Scientist: A lysine on one of the target's strands lies against several light-chain residues of this antibody Fv. The target is the transcriptional regulator TrmB from Candidatus Roizmanbacteria.

Target: MKKILKKIGLTDNEAKLYIVALRNGPVTITTLAKNAGIKRTTTYSCVSNLKEKGLLSEGKIQKEKIYKAVDPDVLIDIVKTNQEKWHECQKELETIVPQLKAVINNKANISKIEIYEGLKIYGI

Starting design: VH: QVQLLESGAELARPGASVKLSCKASGYTSTGKLIQWVRQRPGQGLEWIGAIYLHSGLPRYSQKFKGKATLTADTSSSTASMQLSSLASEDSAVYYCARIGNDYGYWGQGTSVTVSS VL: DIQMTQSPSSLSASLGGKVTITCKANQDIYNWLAWYQHKPGKGPRLLIYYGDDLKSGISSRFSGSGSGRDYSFSISNLEPEDAATYYCLQELNYPLTFGGGTKLEIK

Colleague: That is target Lys60, numbering sequentially along each chain. The light chain covers the strands around it, while the heavy chain meets the helix bearing target Asp73 and Asp77. All structures and binding effects here are computed, not measured. Each round mutates the template, the best design so far.

Scientist: Is heavy Ser55→Gln + heavy Arg59→Tyr + light Tyr30→Phe worth ordering?

Colleague: Predicted binding drops sharply, and no reliable pose emerges. Tyrosine cannot replace heavy Arg59's salt bridges to target Asp71 and Asp73, a plausible cost, though the other mutations may contribute.

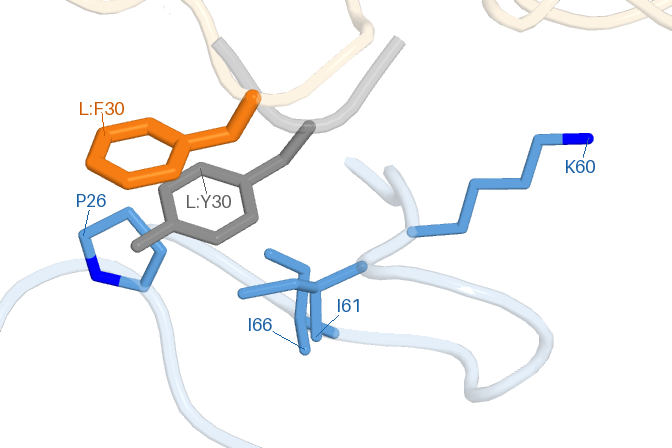
Light Tyr30→Phe near target Pro26, Lys60, Ile61 and Ile66, with the old side chain gray, the new one orange and target residues blue. Here and below, any dashes link polar atoms that lie close in one sampled model; the text goes by what most predictions agree on, which may be fewer bonds.

Scientist: Would heavy His54→Thr + light Trp32→His lose grip?

Colleague: Yes, the predicted grip loosens greatly, leaving the pose uncertain. Light Trp32 lies across target Ser57 to Gly59 and Ile66 to Lys68, while heavy His54 rests on the helix. Both replacements offer less surface.

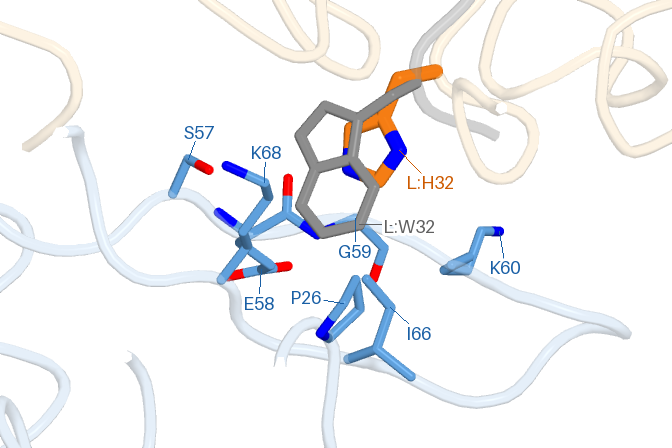
Light Trp32→His with target Pro26, Ser57 to Lys60, Ile66 and Lys68.

Scientist: Would light Asp53→Glu bind less well than the template?

Colleague: No, about as well, by prediction. Despite its longer reach, glutamate only grazes target Lys60, as aspartate does. The template stays.

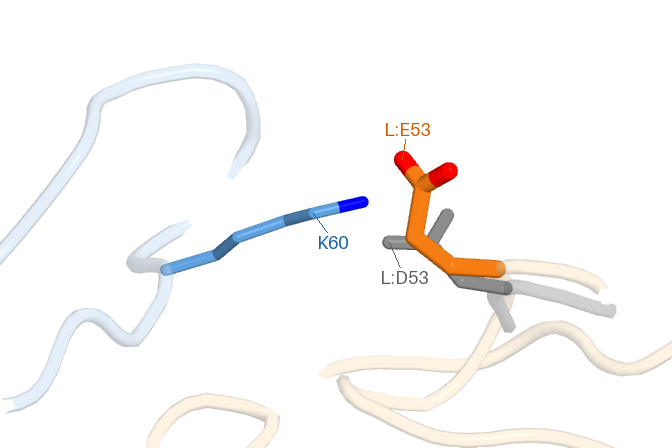
Light Asp53→Glu beside target Lys60.

Scientist: True or false: heavy His54→Thr + light Asp53→Trp changes binding very little.

Colleague: False; modelled binding deteriorates, without a dependable pose. Threonine may miss histidine's packing on target Asp77, Lys80 and Thr81, and tryptophan removes a negative charge near target Lys60. Either could matter.

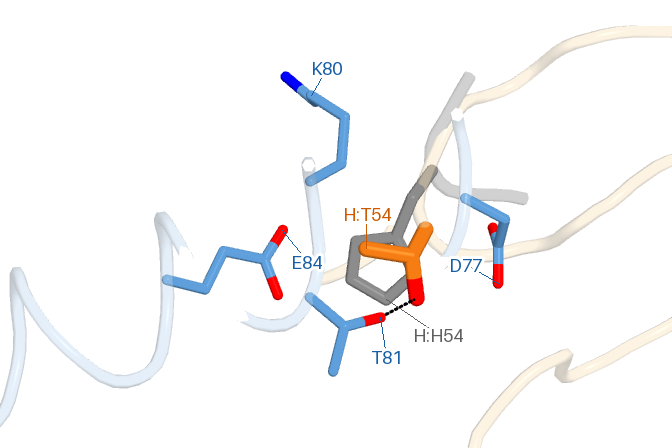
Heavy His54→Thr with target Asp77, Lys80, Thr81 and Glu84.

Scientist: Does heavy Arg59→Leu + light Tyr30→Lys + light Asn31→Ala weaken or strengthen the grip?

Colleague: It is predicted to weaken it severely, with no settled pose. Leucine cannot form salt bridges, and lysine replaces a ring lying on target Pro26, Ile61 and Ile66 with a positive charge near target Lys60.

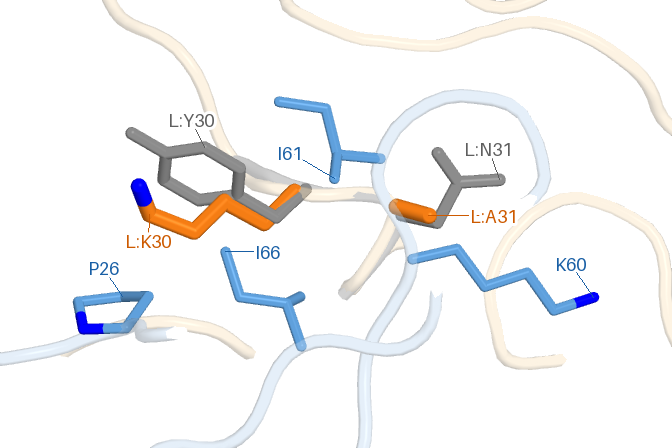
Light Tyr30→Lys + light Asn31→Ala overlaid on the template's pose, with target Pro26, Lys60, Ile61 and Ile66.

Scientist: If I order light Tyr50→Met + light Asp53→Glu, should I expect better or worse binding?

Colleague: Better; predicted binding improves, and this becomes the template. Methionine keeps tyrosine's contact with target Glu58 and adds Gly59, while glutamate now forms a salt bridge with target Lys60. Glutamate alone makes little difference, so the gain probably needs methionine or the pairing.

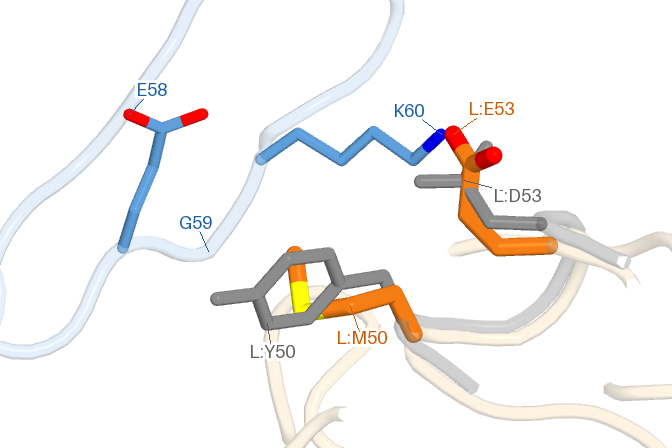
Light Tyr50→Met + light Asp53→Glu with target Glu58, Gly59 and Lys60.

Scientist: Would heavy Thr30→Pro loosen the grip?

Colleague: No, the modelled grip tightens, so proline is carried forward. In the template, this CDR-H1 threonine touches target Lys53; proline also reaches Gly54 and Ile78, although light Met50 loses target Gly59. The compact nonpolar ring probably suits this patch and may stiffen the loop.

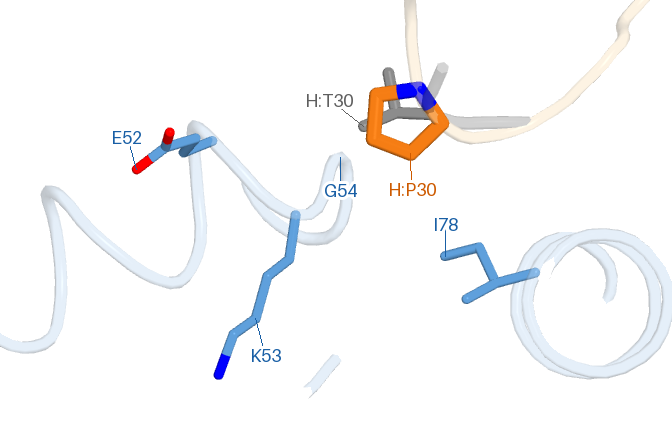
Heavy Thr30→Pro with target Glu52, Lys53, Gly54 and Ile78.

Scientist: Would heavy Pro30→Asp + heavy Leu53→His + heavy Ser55→Met bind less well?

Colleague: Yes, far less well in the prediction, which finds no trustworthy pose. Aspartate puts charge where proline packs, and methionine may crowd target Ile76, where the small serine sits. Leucine only brushes target Asp77. The causes cannot be separated.

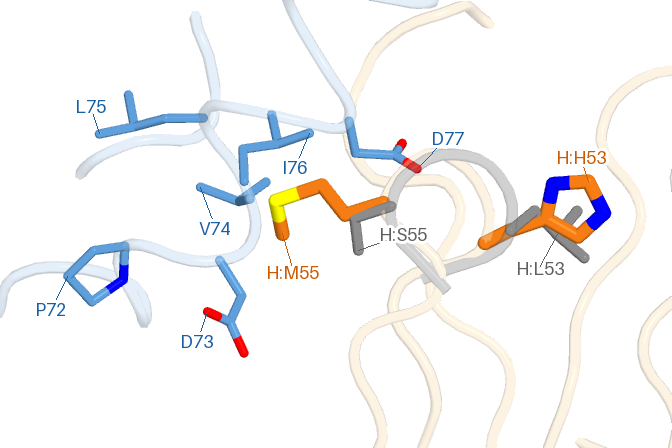
Heavy Leu53→His + heavy Ser55→Met overlaid on the template's pose, with target Pro72 to Asp77.

Scientist: True or false: heavy Leu53→Asp + heavy Arg59→Gln hardly affects binding.

Colleague: False; computed binding declines. Neither new residue keeps steady contact, the salt bridges to target Asp71 and Asp73 vanish, and heavy Pro30 leaves its patch for target Lys80. Trading away positive charge and adding negative probably suits this acidic surface poorly.

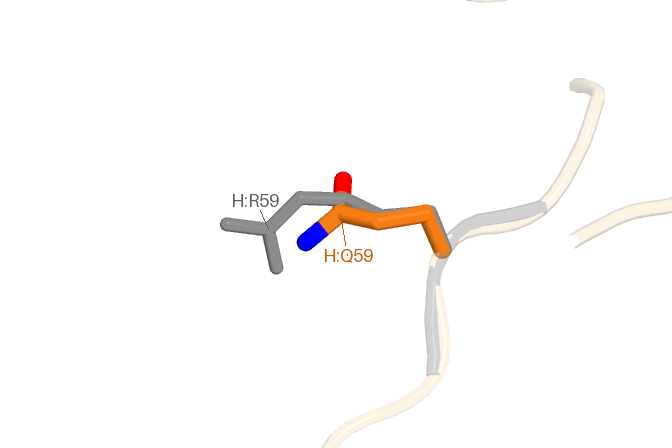
Heavy Arg59→Gln, with the old binder overlaid on the new pose and no target residue near enough to draw.

Scientist: Which way does light Asn31→Ala + light Leu92→Phe + light Tyr94→Gln move the grip?

Colleague: It strengthens the predicted grip, giving a new template. Phenylalanine keeps leucine's backbone hydrogen bond to target Lys68 and adds packing on Lys68 and Pro26. Alanine still touches target Lys60, and glutamine gives up a faint contact with target Asp71. The added ring may help, but it isn't tested alone.

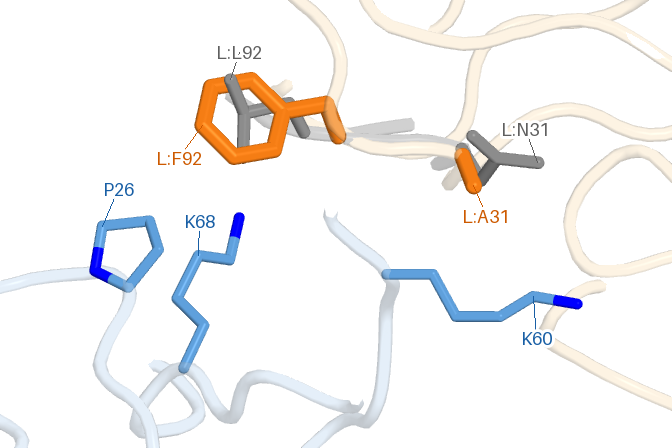
Light Leu92→Phe + light Asn31→Ala with target Pro26, Lys60 and Lys68.

Scientist: Before I order heavy Lys32→Phe + light Tyr30→Val, how does it compare?

Colleague: Much worse, by prediction. Yet phenylalanine keeps the backbone hydrogen bond to target Asp77, and valine keeps the one to target Lys60 along with packing on Ile61 and Ile66. The contacts don't explain the drop.

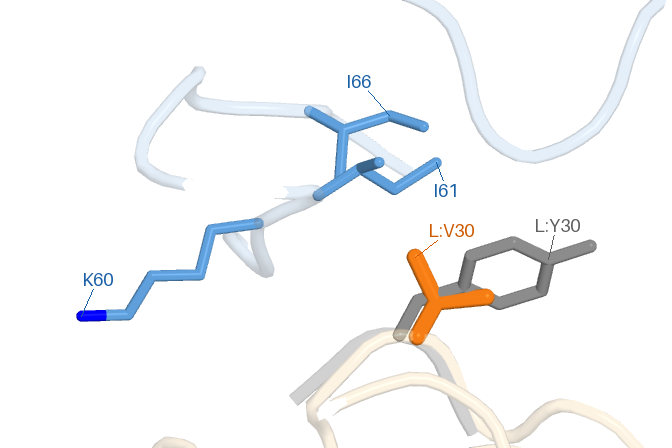
Light Tyr30→Val with target Lys60, Ile61 and Ile66.

Scientist: Would heavy Tyr52→Trp + heavy Ser55→Asn lose hold of the target?

Colleague: Yes, the expected grip loosens greatly. The pose shifts: tryptophan meets target Gly54 instead of Asp73, Val74 and Asp77, and asparagine's backbone bonds to target Lys85 instead of Asp77. Heavy His54 loses its helix contacts too. The larger side chains may fit poorly in CDR-H2.

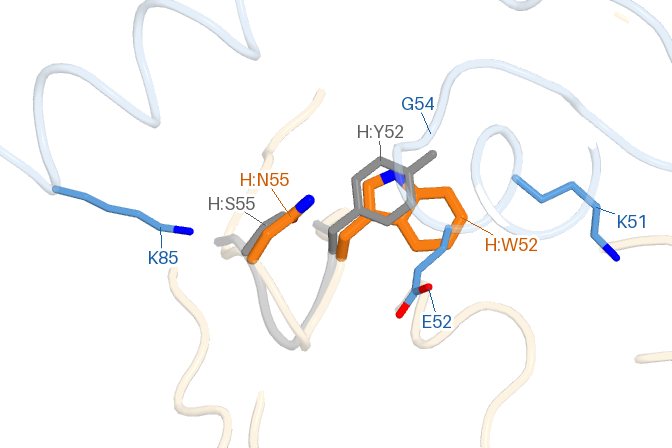
Heavy Tyr52→Trp + heavy Ser55→Asn, with the old binder overlaid on the new pose, near target Lys51, Glu52, Gly54 and Lys85.

Scientist: Would light Trp32→Phe + light Phe92→Leu bind less well?

Colleague: No, predicted binding is about level, and the template stays. Phenylalanine lacks tryptophan's hydrogen bonds to target Ser57 and Glu58 but still covers that strand. Leucine loses target Pro26 while holding Lys68. This suggests that nonpolar cover matters more here than those bonds.

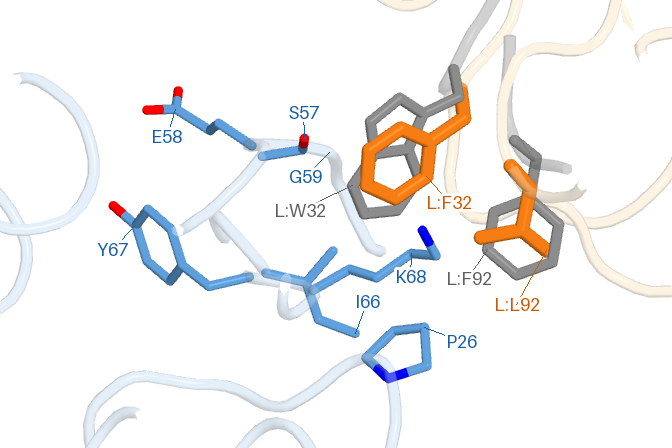
Light Trp32→Phe + light Phe92→Leu with target Pro26, Ser57 to Gly59 and Ile66 to Lys68.

Scientist: True or false: heavy Pro30→Glu + light Trp32→Phe leaves binding much as it is.

Colleague: False; modelled binding deteriorates badly. In a shifted pose, glutamate trades proline's contact with target Lys53 for a salt bridge with Lys51, but sits near the like-charged target Glu58. Phenylalanine loses target Ser57, Glu58 and Lys68. It is tolerated in the previous round, so suspicion falls on glutamate, without proof.

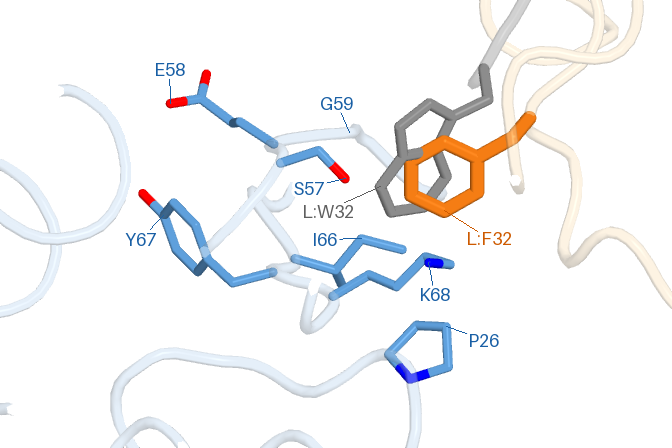
Light Trp32→Phe with target Pro26, Ser57 to Gly59 and Ile66 to Lys68.

Scientist: Does light Asp52→Trp + light Phe92→Ile strengthen or weaken the hold?

Colleague: It weakens it greatly, in the prediction. Tryptophan replaces a salt bridge to target Lys60 with mere packing, and light Met50 loses target Glu58 and Lys60. Isoleucine keeps target Lys68 but loses Pro26, as leucine does, which makes the missing charge the likelier cause.

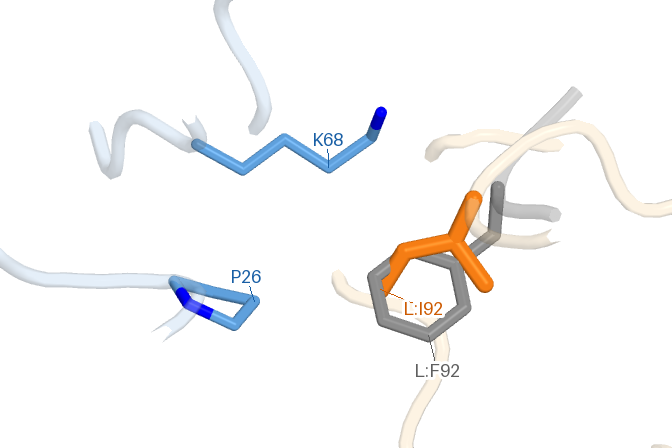
Light Phe92→Ile with target Pro26 and Lys68.

Scientist: And if I order light Ala31→Asn + light Met50→Tyr, is binding better or worse?

Colleague: Better; predicted binding improves, making this the template. Both starting residues return, in a shifted pose. Tyrosine hydrogen-bonds to target Glu58, which methionine only packs against, and lies on Gly59 and Lys60. Asparagine touches target Ile61, whereas alanine touches Lys60. Heavy Tyr52 moves to target Gly54, as in some poorer variants, so that movement alone cannot explain the gain.

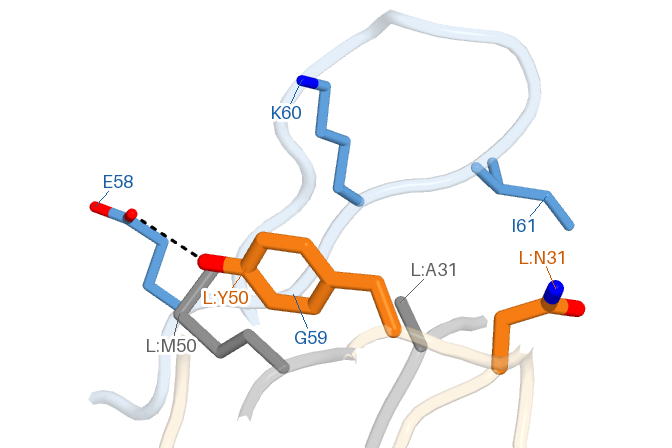
Light Met50→Tyr + light Ala31→Asn with target Glu58, Gly59, Lys60 and Ile61.

Scientist: Which design is best overall?

Colleague: That one, with a confident modelled interface and far better predicted binding than the start. It carries heavy Thr30→Pro + light Asp53→Glu + light Leu92→Phe + light Tyr94→Gln.

Final design: VH: QVQLLESGAELARPGASVKLSCKASGYTSPGKLIQWVRQRPGQGLEWIGAIYLHSGLPRYSQKFKGKATLTADTSSSTASMQLSSLASEDSAVYYCARIGNDYGYWGQGTSVTVSS VL: DIQMTQSPSSLSASLGGKVTITCKANQDIYNWLAWYQHKPGKGPRLLIYYGDELKSGISSRFSGSGSGRDYSFSISNLEPEDAATYYCLQEFNQPLTFGGGTKLEIK

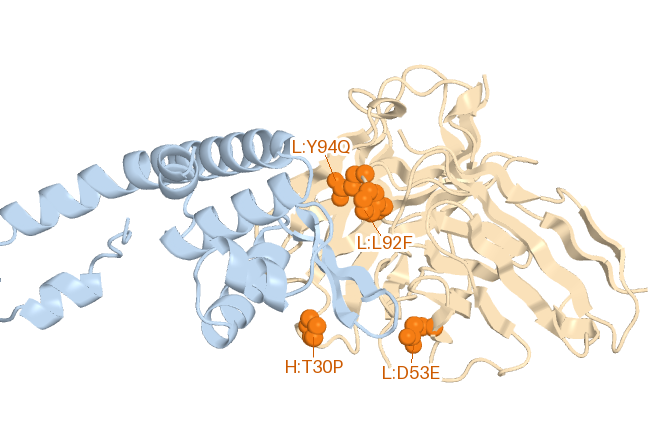
The whole final complex, with the target pale blue, the binder pale orange and side chains differing from the start as orange spheres.

Scientist: So what does this target want?

Colleague: The predictions favor aromatic cover on its strands, flanked by complementary charges. Light Trp32 supplies broad packing, though phenylalanine can serve alongside light Leu92. Light Tyr30 and Phe92 lie on target Pro26, and light Tyr50 hydrogen-bonds to target Glu58. Target Lys60 appears to want acidic partners at light positions 52 and 53, with Glu53 making the final salt bridge.

On the heavy chain, they favor Arg59 facing the acidic helix, where it ends up pairing with target Asp77, beside the nonpolar Leu57. They also favor a small Ser55, and Pro30, although its contacts do not persist in the final pose.

They disfavor variants that remove heavy Arg59 or light Asp52, replace light Tyr30 or heavy His54, enlarge heavy Tyr52 or Ser55, or put an acid at heavy position 30. All those warnings come from combined mutations, so each single position remains an inference.